Researcher: The target is a DUF3718 domain-containing protein from Sphingomonadales.

Target sequence: MNQLIVASLALILTAGSAAAHPQAAKACDLTVNFGSYAMGIDRPTFTKVEQLLARDRGVARSDQQRWGREGEVTICVDTKRRADTTRLYSRIRALFPRKPRGPLTVETASGAKFQSPRSLPHG

Starting minibinder: SAREEFRFFMEQYERFYRAKGVRLSEGQRREIERRAERVRRAIREAAPGDESYLDALDDLADYMESLL

Co-folded model of the target and the binder:
């Protein structure tokens, strides 16, 4: 309910939306990050996450932002309800392999966070 | 599994309630438990790949969200 009002007022925005407009944008409900150990991202896991997000009825918006030169990408997900965020976090975490081909992180705006174990030497 | 997913769901709402200082009345606890049992039953009766339990979960989630 208040989300709609806030969204509308974000249009009046806060013109402070100025230079760093993306910083004024709503934070993602759920963030999934695909990094690289210098050999590219874990493409199989990325594909599984894309398919999951495409099918889940609670996804309101899903955007991808590339940020590195090895295919690094962050997926920003907005959900219809908080319970959808919780479900998606759990399901995405379950898709992370024990030996990922690159660093994987899933995190919610409410503070739930999981990083994949590193497949390289360090604890 | 749907059972592990539901366990995590309940754990997260317990965290949300604790963070906001929500105190549940006896009636509210009973209603949560009633709806949670509907979810558990739907999970028990679901065939592999059947996600119809999500309807019961949505009902529980809507109620629990209304208390935040």
């Amino acid at each position: 309910m208040n989300q709609l009002i806030v969204a509308s007022l974000a249009l009046i925005l806060t013109a402070g939306s100025a230079a760093a407009h993306p910083q004024a944008a709503k934070a993602c409900d759920l963030t999934v990050n695909f990094g690289s150990y210098a050999m590219g991202i874990d493409r199989p896991t990325f594909t599984k996450v894309e398919q999951l997000l495409a099918r889940d009825r609670g996804v309101a918006r899903s955007d991808q932002q590339r940020w590195g030169r090895e295919g690094e990408v962050t997926i920003c997900v907005d959900t219809k309800r908080r319970a959808d965020t919780t479900r998606l976090y759990s399901r995405i975490r379950a898709l992370f392999p024990r030996k990922p081909r690159g660093p994987l992180t899933v995190e919610t705006a409410s503070g739930a966070k999981f990083q994949s174990p590193r497949s390289l030497p360090h604890g | 599994s749907a059972r592990e997913e539901f366990r995590f769901f309940m754990e997260q709402y317990e965290r949300f309630y604790r963070a906001k200082g929500v105190r549940l009345s006896e009636g509210q606890r009973r209603e949560i438990e009633r709806r949670a049992e509907r979810v558990r039953r739907a999970i028990r009766e679901a065939a592999p790949g059947d996600e119809s339990y999500l309807d019961a979960l949505d009902d529980l989630a809507d109620y629990m969200e209304s208390l935040l």

Modeller: All structures and binding outcomes here are computed predictions, and none has been measured.

Researcher: Is the Leu68Phe variant predicted to bind worse than the starting sequence?

Modeller: Yes, it is predicted to be worse, so the start remains the parent sequence. At the binder's C-terminal end, leucine and phenylalanine both only graze target Arg82. The ring adds no contact, and the contacts don't explain the loss.

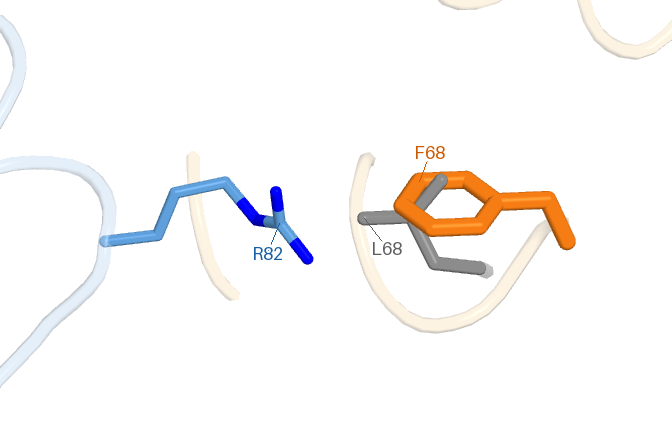
Leu68Phe beside target Arg82, with the old side chain gray, the new one orange and the target blue. Here and below, any dashes link polar atoms that lie close in one sampled model; the description keeps to bonds found in a majority of the models.

Researcher: Evaluate Asp62Arg: better binder, worse binder, or equivalent?

Modeller: A worse binder, as modelled. Asp62, on binder helix 3, forms a salt bridge with target Arg81, and arginine puts like charges together instead. Binder Leu54 and Asp55 also lose their backbone hydrogen bond and salt bridge to target Arg57, while binder Phe9 moves from target Ala83 to Thr86. The repulsion seems to unsettle more than its own site. Asp62 stays.

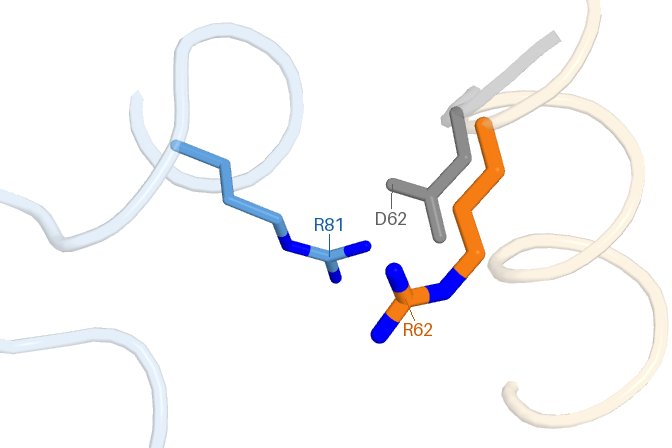
Asp62Arg beside target Arg81.

Researcher: What would you expect Tyr17Val to do to binding strength, if anything?

Modeller: Probably weaken it greatly, so the edit is dropped. Tyr17, on binder helix 1, has no lasting contact with the target, yet the variant cannot be placed reliably. Valine is smaller and less suited to helices, so it may undermine the binder's own fold.

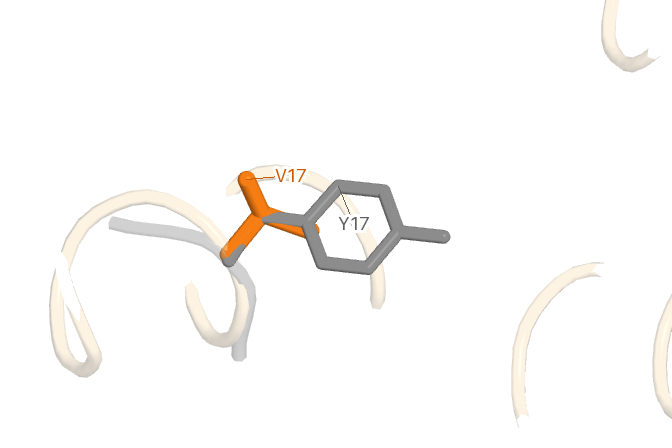
Tyr17Val laid onto the parent's pose, with no target residue near enough to draw.

Researcher: Is Arg41Glu expected to bind worse than the parent sequence?

Modeller: No, it comes out about equivalent. Neither side chain engages the target from this spot on binder helix 2, which may be why the charge reversal is tolerated, although binder Leu54 loses its backbone hydrogen bond to target Arg57. The parent sequence keeps Arg41.

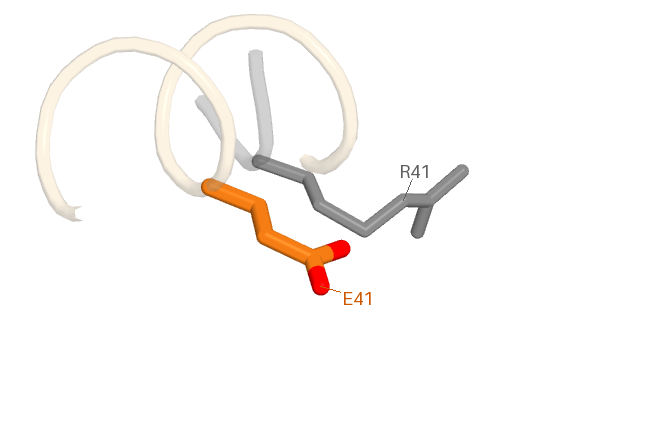
Arg41Glu, with no target residue near enough to draw.

Researcher: Evaluate Phe16Arg with Glu51Lys: better, worse, or equivalent?

Modeller: A far worse binder by prediction, and neither edit is kept. In the parent sequence, Phe16 on helix 1 rests against target Arg82 and Ser110, and Glu51 on helix 3 pairs with target Arg91. The variant has no dependable binding mode. Both edits bring positive charge toward an arginine-rich surface, a plausible cause, but their effects can't be separated.

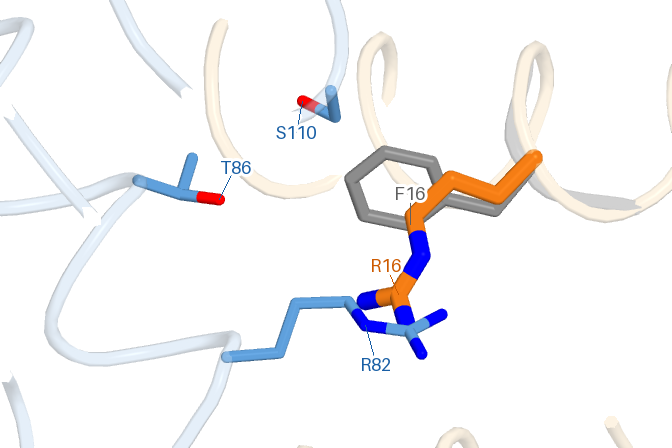
Phe16Arg laid onto the parent's pose, with target Arg82, Thr86 and Ser110.

Researcher: What would you expect from Phe9Leu?

Modeller: Probably stronger binding. On binder helix 1, Phe9 lies against target Ala83, whereas leucine reaches both Ala83 and Thr86. A branched, more flexible hydrophobic side chain may fit these small residues better than a flat ring does. Leu9 joins the parent sequence.

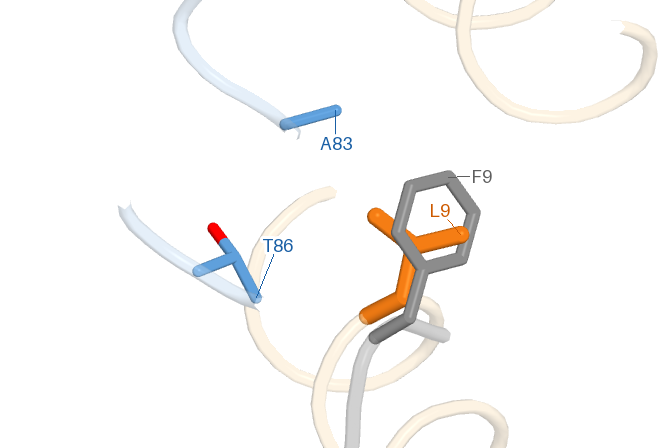
Phe9Leu with target Ala83 and Thr86.

Researcher: Is a variant with Gln12Ala and Phe16Gln worse than that new parent sequence?

Modeller: No, it is predicted to bind far better. Both edits are on binder helix 1. Gln12 leans on target Thr86, while its alanine replacement sits against target Tyr89. Position 16 trades packing with target Arg82 and Ser110 for a hydrogen bond from glutamine to Thr86.

The binder also shifts. Its Phe8 moves from target Thr86 and Tyr89 to Ser90 and Arg93, its Glu5 gains a backbone hydrogen bond to target Ser90, and its Leu9 leaves target Ala83. Alanine may let the helix settle while glutamine gives the threonine a polar partner, but neither can take the credit alone. Both are carried forward.

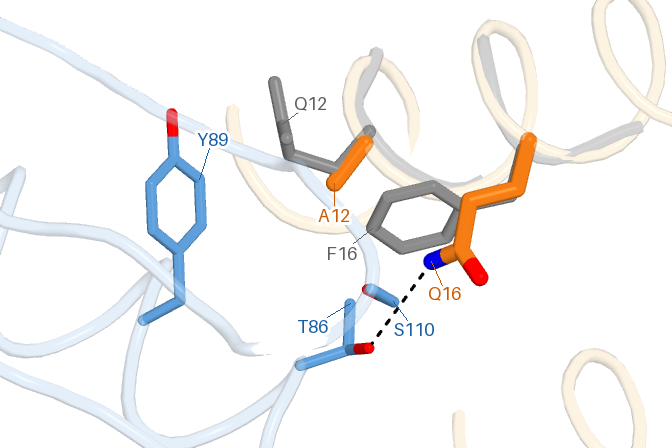
Gln12Ala and Phe16Gln, with the old binder laid onto the new pose beside target Thr86, Tyr89 and Ser110.

Researcher: Evaluate Ser1Tyr: better binder, worse binder, or equivalent?

Modeller: A much worse binder, as computed. At the binder's N-terminus, serine only brushes target Ala94. Tyrosine packs against target Ala94 and Leu95 and hydrogen-bonds to the backbone of Arg91, but binder Leu57 loses its packing with target Arg87. The new grip at the edge may come at the expense of the central fit. Ser1 stays.

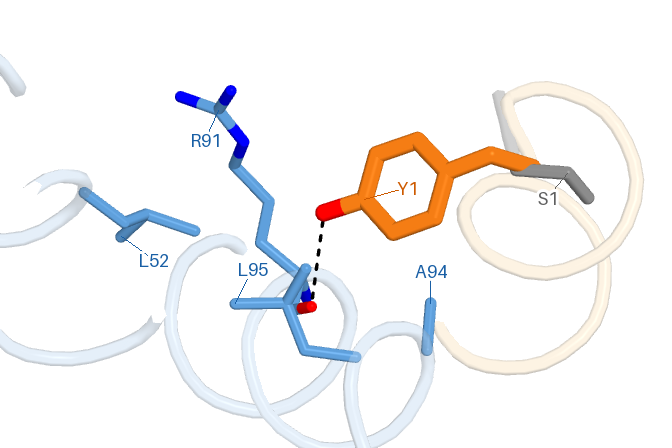
Ser1Tyr with target Leu52, Arg91, Ala94 and Leu95.

Researcher: What should Ala61Gln do to binding, if anything?

Modeller: Probably weaken it sharply. Ala61, on binder helix 3, lightly touches target Ala83 and Arg87, and with glutamine the binder's placement becomes uncertain. There may be room for a methyl group here but not for a long polar side chain. The alanine is retained.

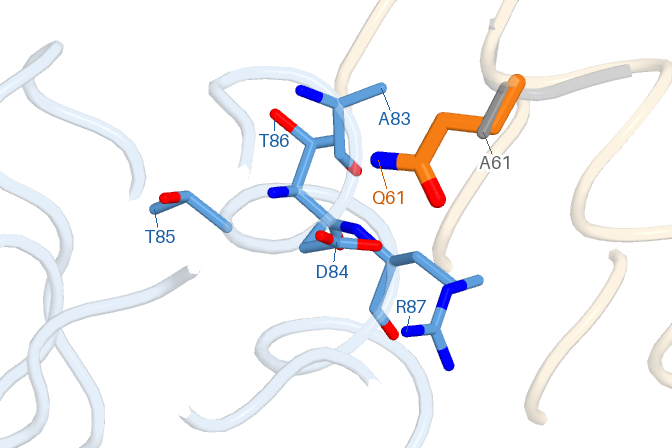
Ala61Gln laid onto the parent's pose, with target Ala83 through Arg87.

Researcher: Is Tyr53Ala worse at binding than the parent sequence?

Modeller: Yes, far worse in the prediction, and it is set aside. Tyr53, on binder helix 3, makes only glancing contact with target Arg91. Alanine makes no stable contact, and the binder sits differently. So slight a contact hardly explains the loss; perhaps the ring helps hold the binder's helices in position.

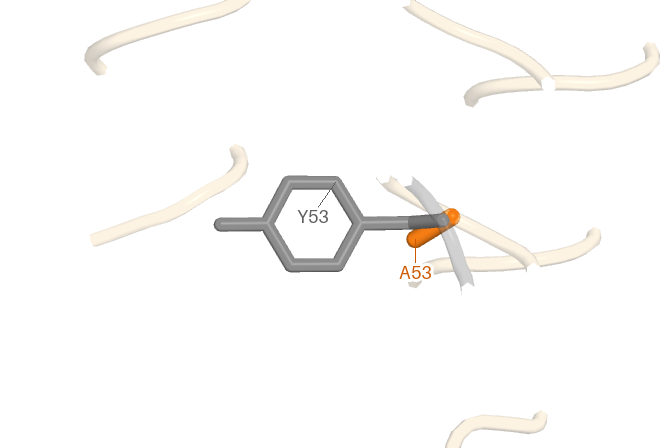
Tyr53Ala, with the old binder laid onto the new pose and no target residue near enough to draw.

Researcher: Evaluate Glu5Asp: better, worse, or equivalent?

Modeller: Predicted binding is far worse. Glu5, on binder helix 1, lies along target Arg91, forms a salt bridge with it and has a backbone hydrogen bond to target Ser90. Aspartate yields no convincing complex. It keeps the charge but is one methylene shorter and less favorable in a helix, which suggests that charge alone is not enough. Glu5 stays.

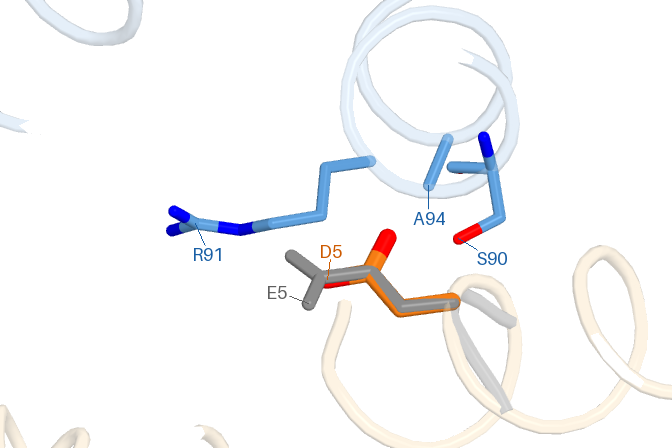
Glu5Asp laid onto the parent's pose, with target Ser90, Arg91 and Ala94.

Researcher: What would you expect from Glu5Ala together with Glu51Phe?

Modeller: Probably much weaker binding, so neither is adopted. In the current parent sequence, Glu5 pairs with target Arg91 and Glu51 with target Arg55. Neither replacement can form a salt bridge, and the variant has no well-defined position on the target. Losing those charge pairs is a likely cause, though this step can't show which matters more.

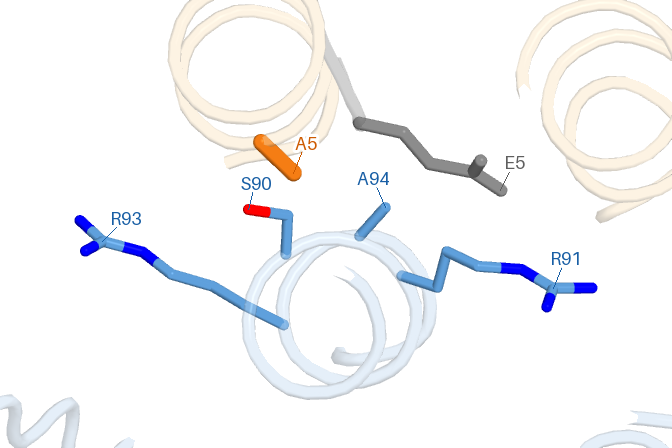
Glu5Ala with target Ser90, Arg91, Arg93 and Ala94.

Researcher: Does Glu5Tyr bind worse than the parent sequence?

Modeller: Yes, it is expected to be far worse, and it is discarded. Tyrosine can stack against arginine, but it cannot replace the salt bridge to target Arg91, and no reliable arrangement emerges. Taken together, the variants at binder position 5 suggest a need for both glutamate's charge and its reach.

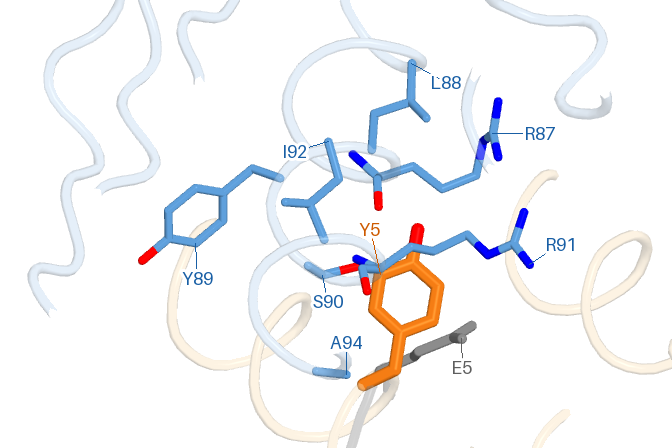
Glu5Tyr laid onto the parent's pose, with target residues including Ser90, Arg91 and Ala94.

Researcher: Evaluate Ala12Tyr: better binder, worse binder, or equivalent?

Modeller: A far worse binder, as modelled. Binder Ala12 sits directly against target Tyr89, and with tyrosine the docking becomes uncertain. A bulky ring probably crowds a place where the two helices approach closely. Ala12 stays.

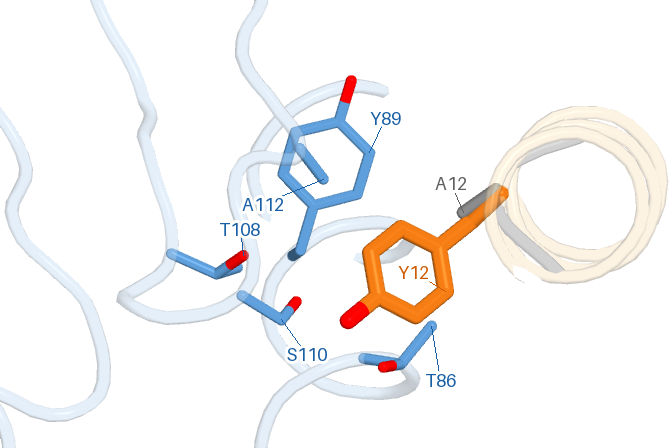
Ala12Tyr laid onto the parent's pose, with target Thr86, Tyr89, Thr108, Ser110 and Ala112.

Researcher: What would Leu9Phe with Ala12Leu do to binding strength?

Modeller: Probably reduce it greatly. Binder Leu9 nestles against target Thr86 and Arg87, while phenylalanine has a backbone hydrogen bond to target Ser90 instead. Leucine at binder position 12 keeps the contact with target Tyr89 and adds Thr86 and Ala112.

Elsewhere, binder Gln16 loses its hydrogen bond to target Thr86, and binder Glu11 its salt bridge to target Arg93. Binder Glu5 now packs against target Ser90 without the backbone hydrogen bond, and binder Lys20 approaches the like charge of target Arg82. The added bulk may push helix 1 away from its polar partners, though neither edit can be blamed alone. Both are dropped.

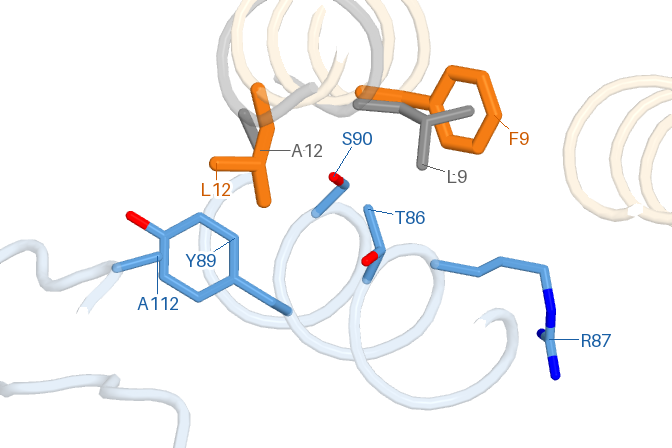
Leu9Phe and Ala12Leu with target Thr86, Arg87, Tyr89, Ser90 and Ala112.

Researcher: Is Asp55Trp worse at binding than the parent sequence?

Modeller: No, it is predicted to be about equivalent. Asp55, on binder helix 3, forms a salt bridge with target Arg57, and tryptophan lies against that same arginine. Ring packing may make up for the lost charge pair. The parent sequence keeps Asp55.

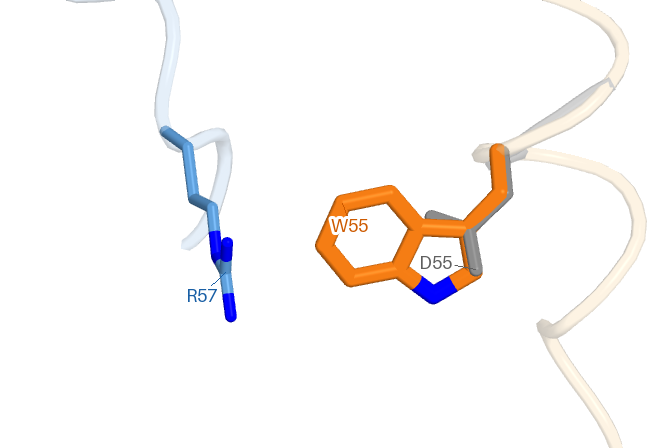
Asp55Trp beside target Arg57.

Researcher: Which design is best overall?

Modeller: The one carrying Phe9Leu, Gln12Ala and Phe16Gln. It is predicted to bind far better than the start, with a confidently modelled interface.

Final sequence: SAREEFRFLMEAYERQYRAKGVRLSEGQRREIERRAERVRRAIREAAPGDESYLDALDDLADYMESLL

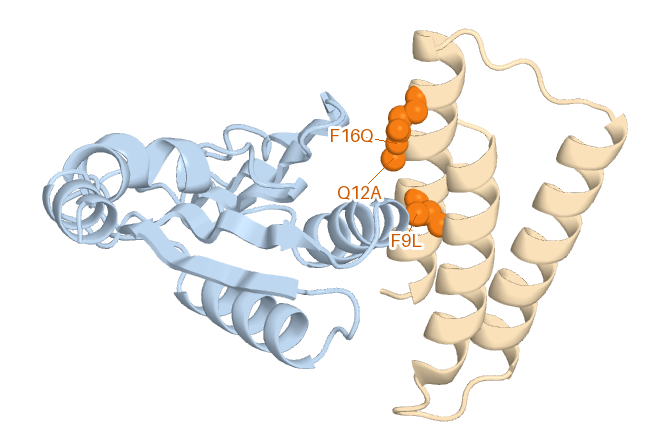
The final complex, with the target pale blue, the binder pale orange and the side chains from Phe9Leu, Gln12Ala and Phe16Gln as orange spheres.

Researcher: What does this target want from a binder?

Modeller: The predictions favor acidic side chains facing its arginines, around a compact center. On binder helix 1, that means glutamate specifically at position 5 for target Arg91, with Glu11 pairing with target Arg93. They favor leucine at position 9 against target Thr86 and Arg87, and the combination of a small Ala12 against target Tyr89 with a hydrogen-bonding Gln16 at target Thr86. Binder Phe8 covers target Ser90, Arg93 and Ala94.

On helix 3, binder Glu51 pairs with target Arg55, binder Asp58 with target Arg57 and Arg87, and binder Asp62 with target Arg81. Binder Leu54 and Leu57 add packing against target Arg91 and Arg87. Binder position 55 accepts aspartate or tryptophan, while position 61 appears to need something small.

The predictions argue against positive charge facing the arginines, extra bulk at binder positions 9, 12 and 61, and aromatic rings at the chain ends. They also favor keeping binder Tyr17 and Tyr53, even though these have little or no contact with the target.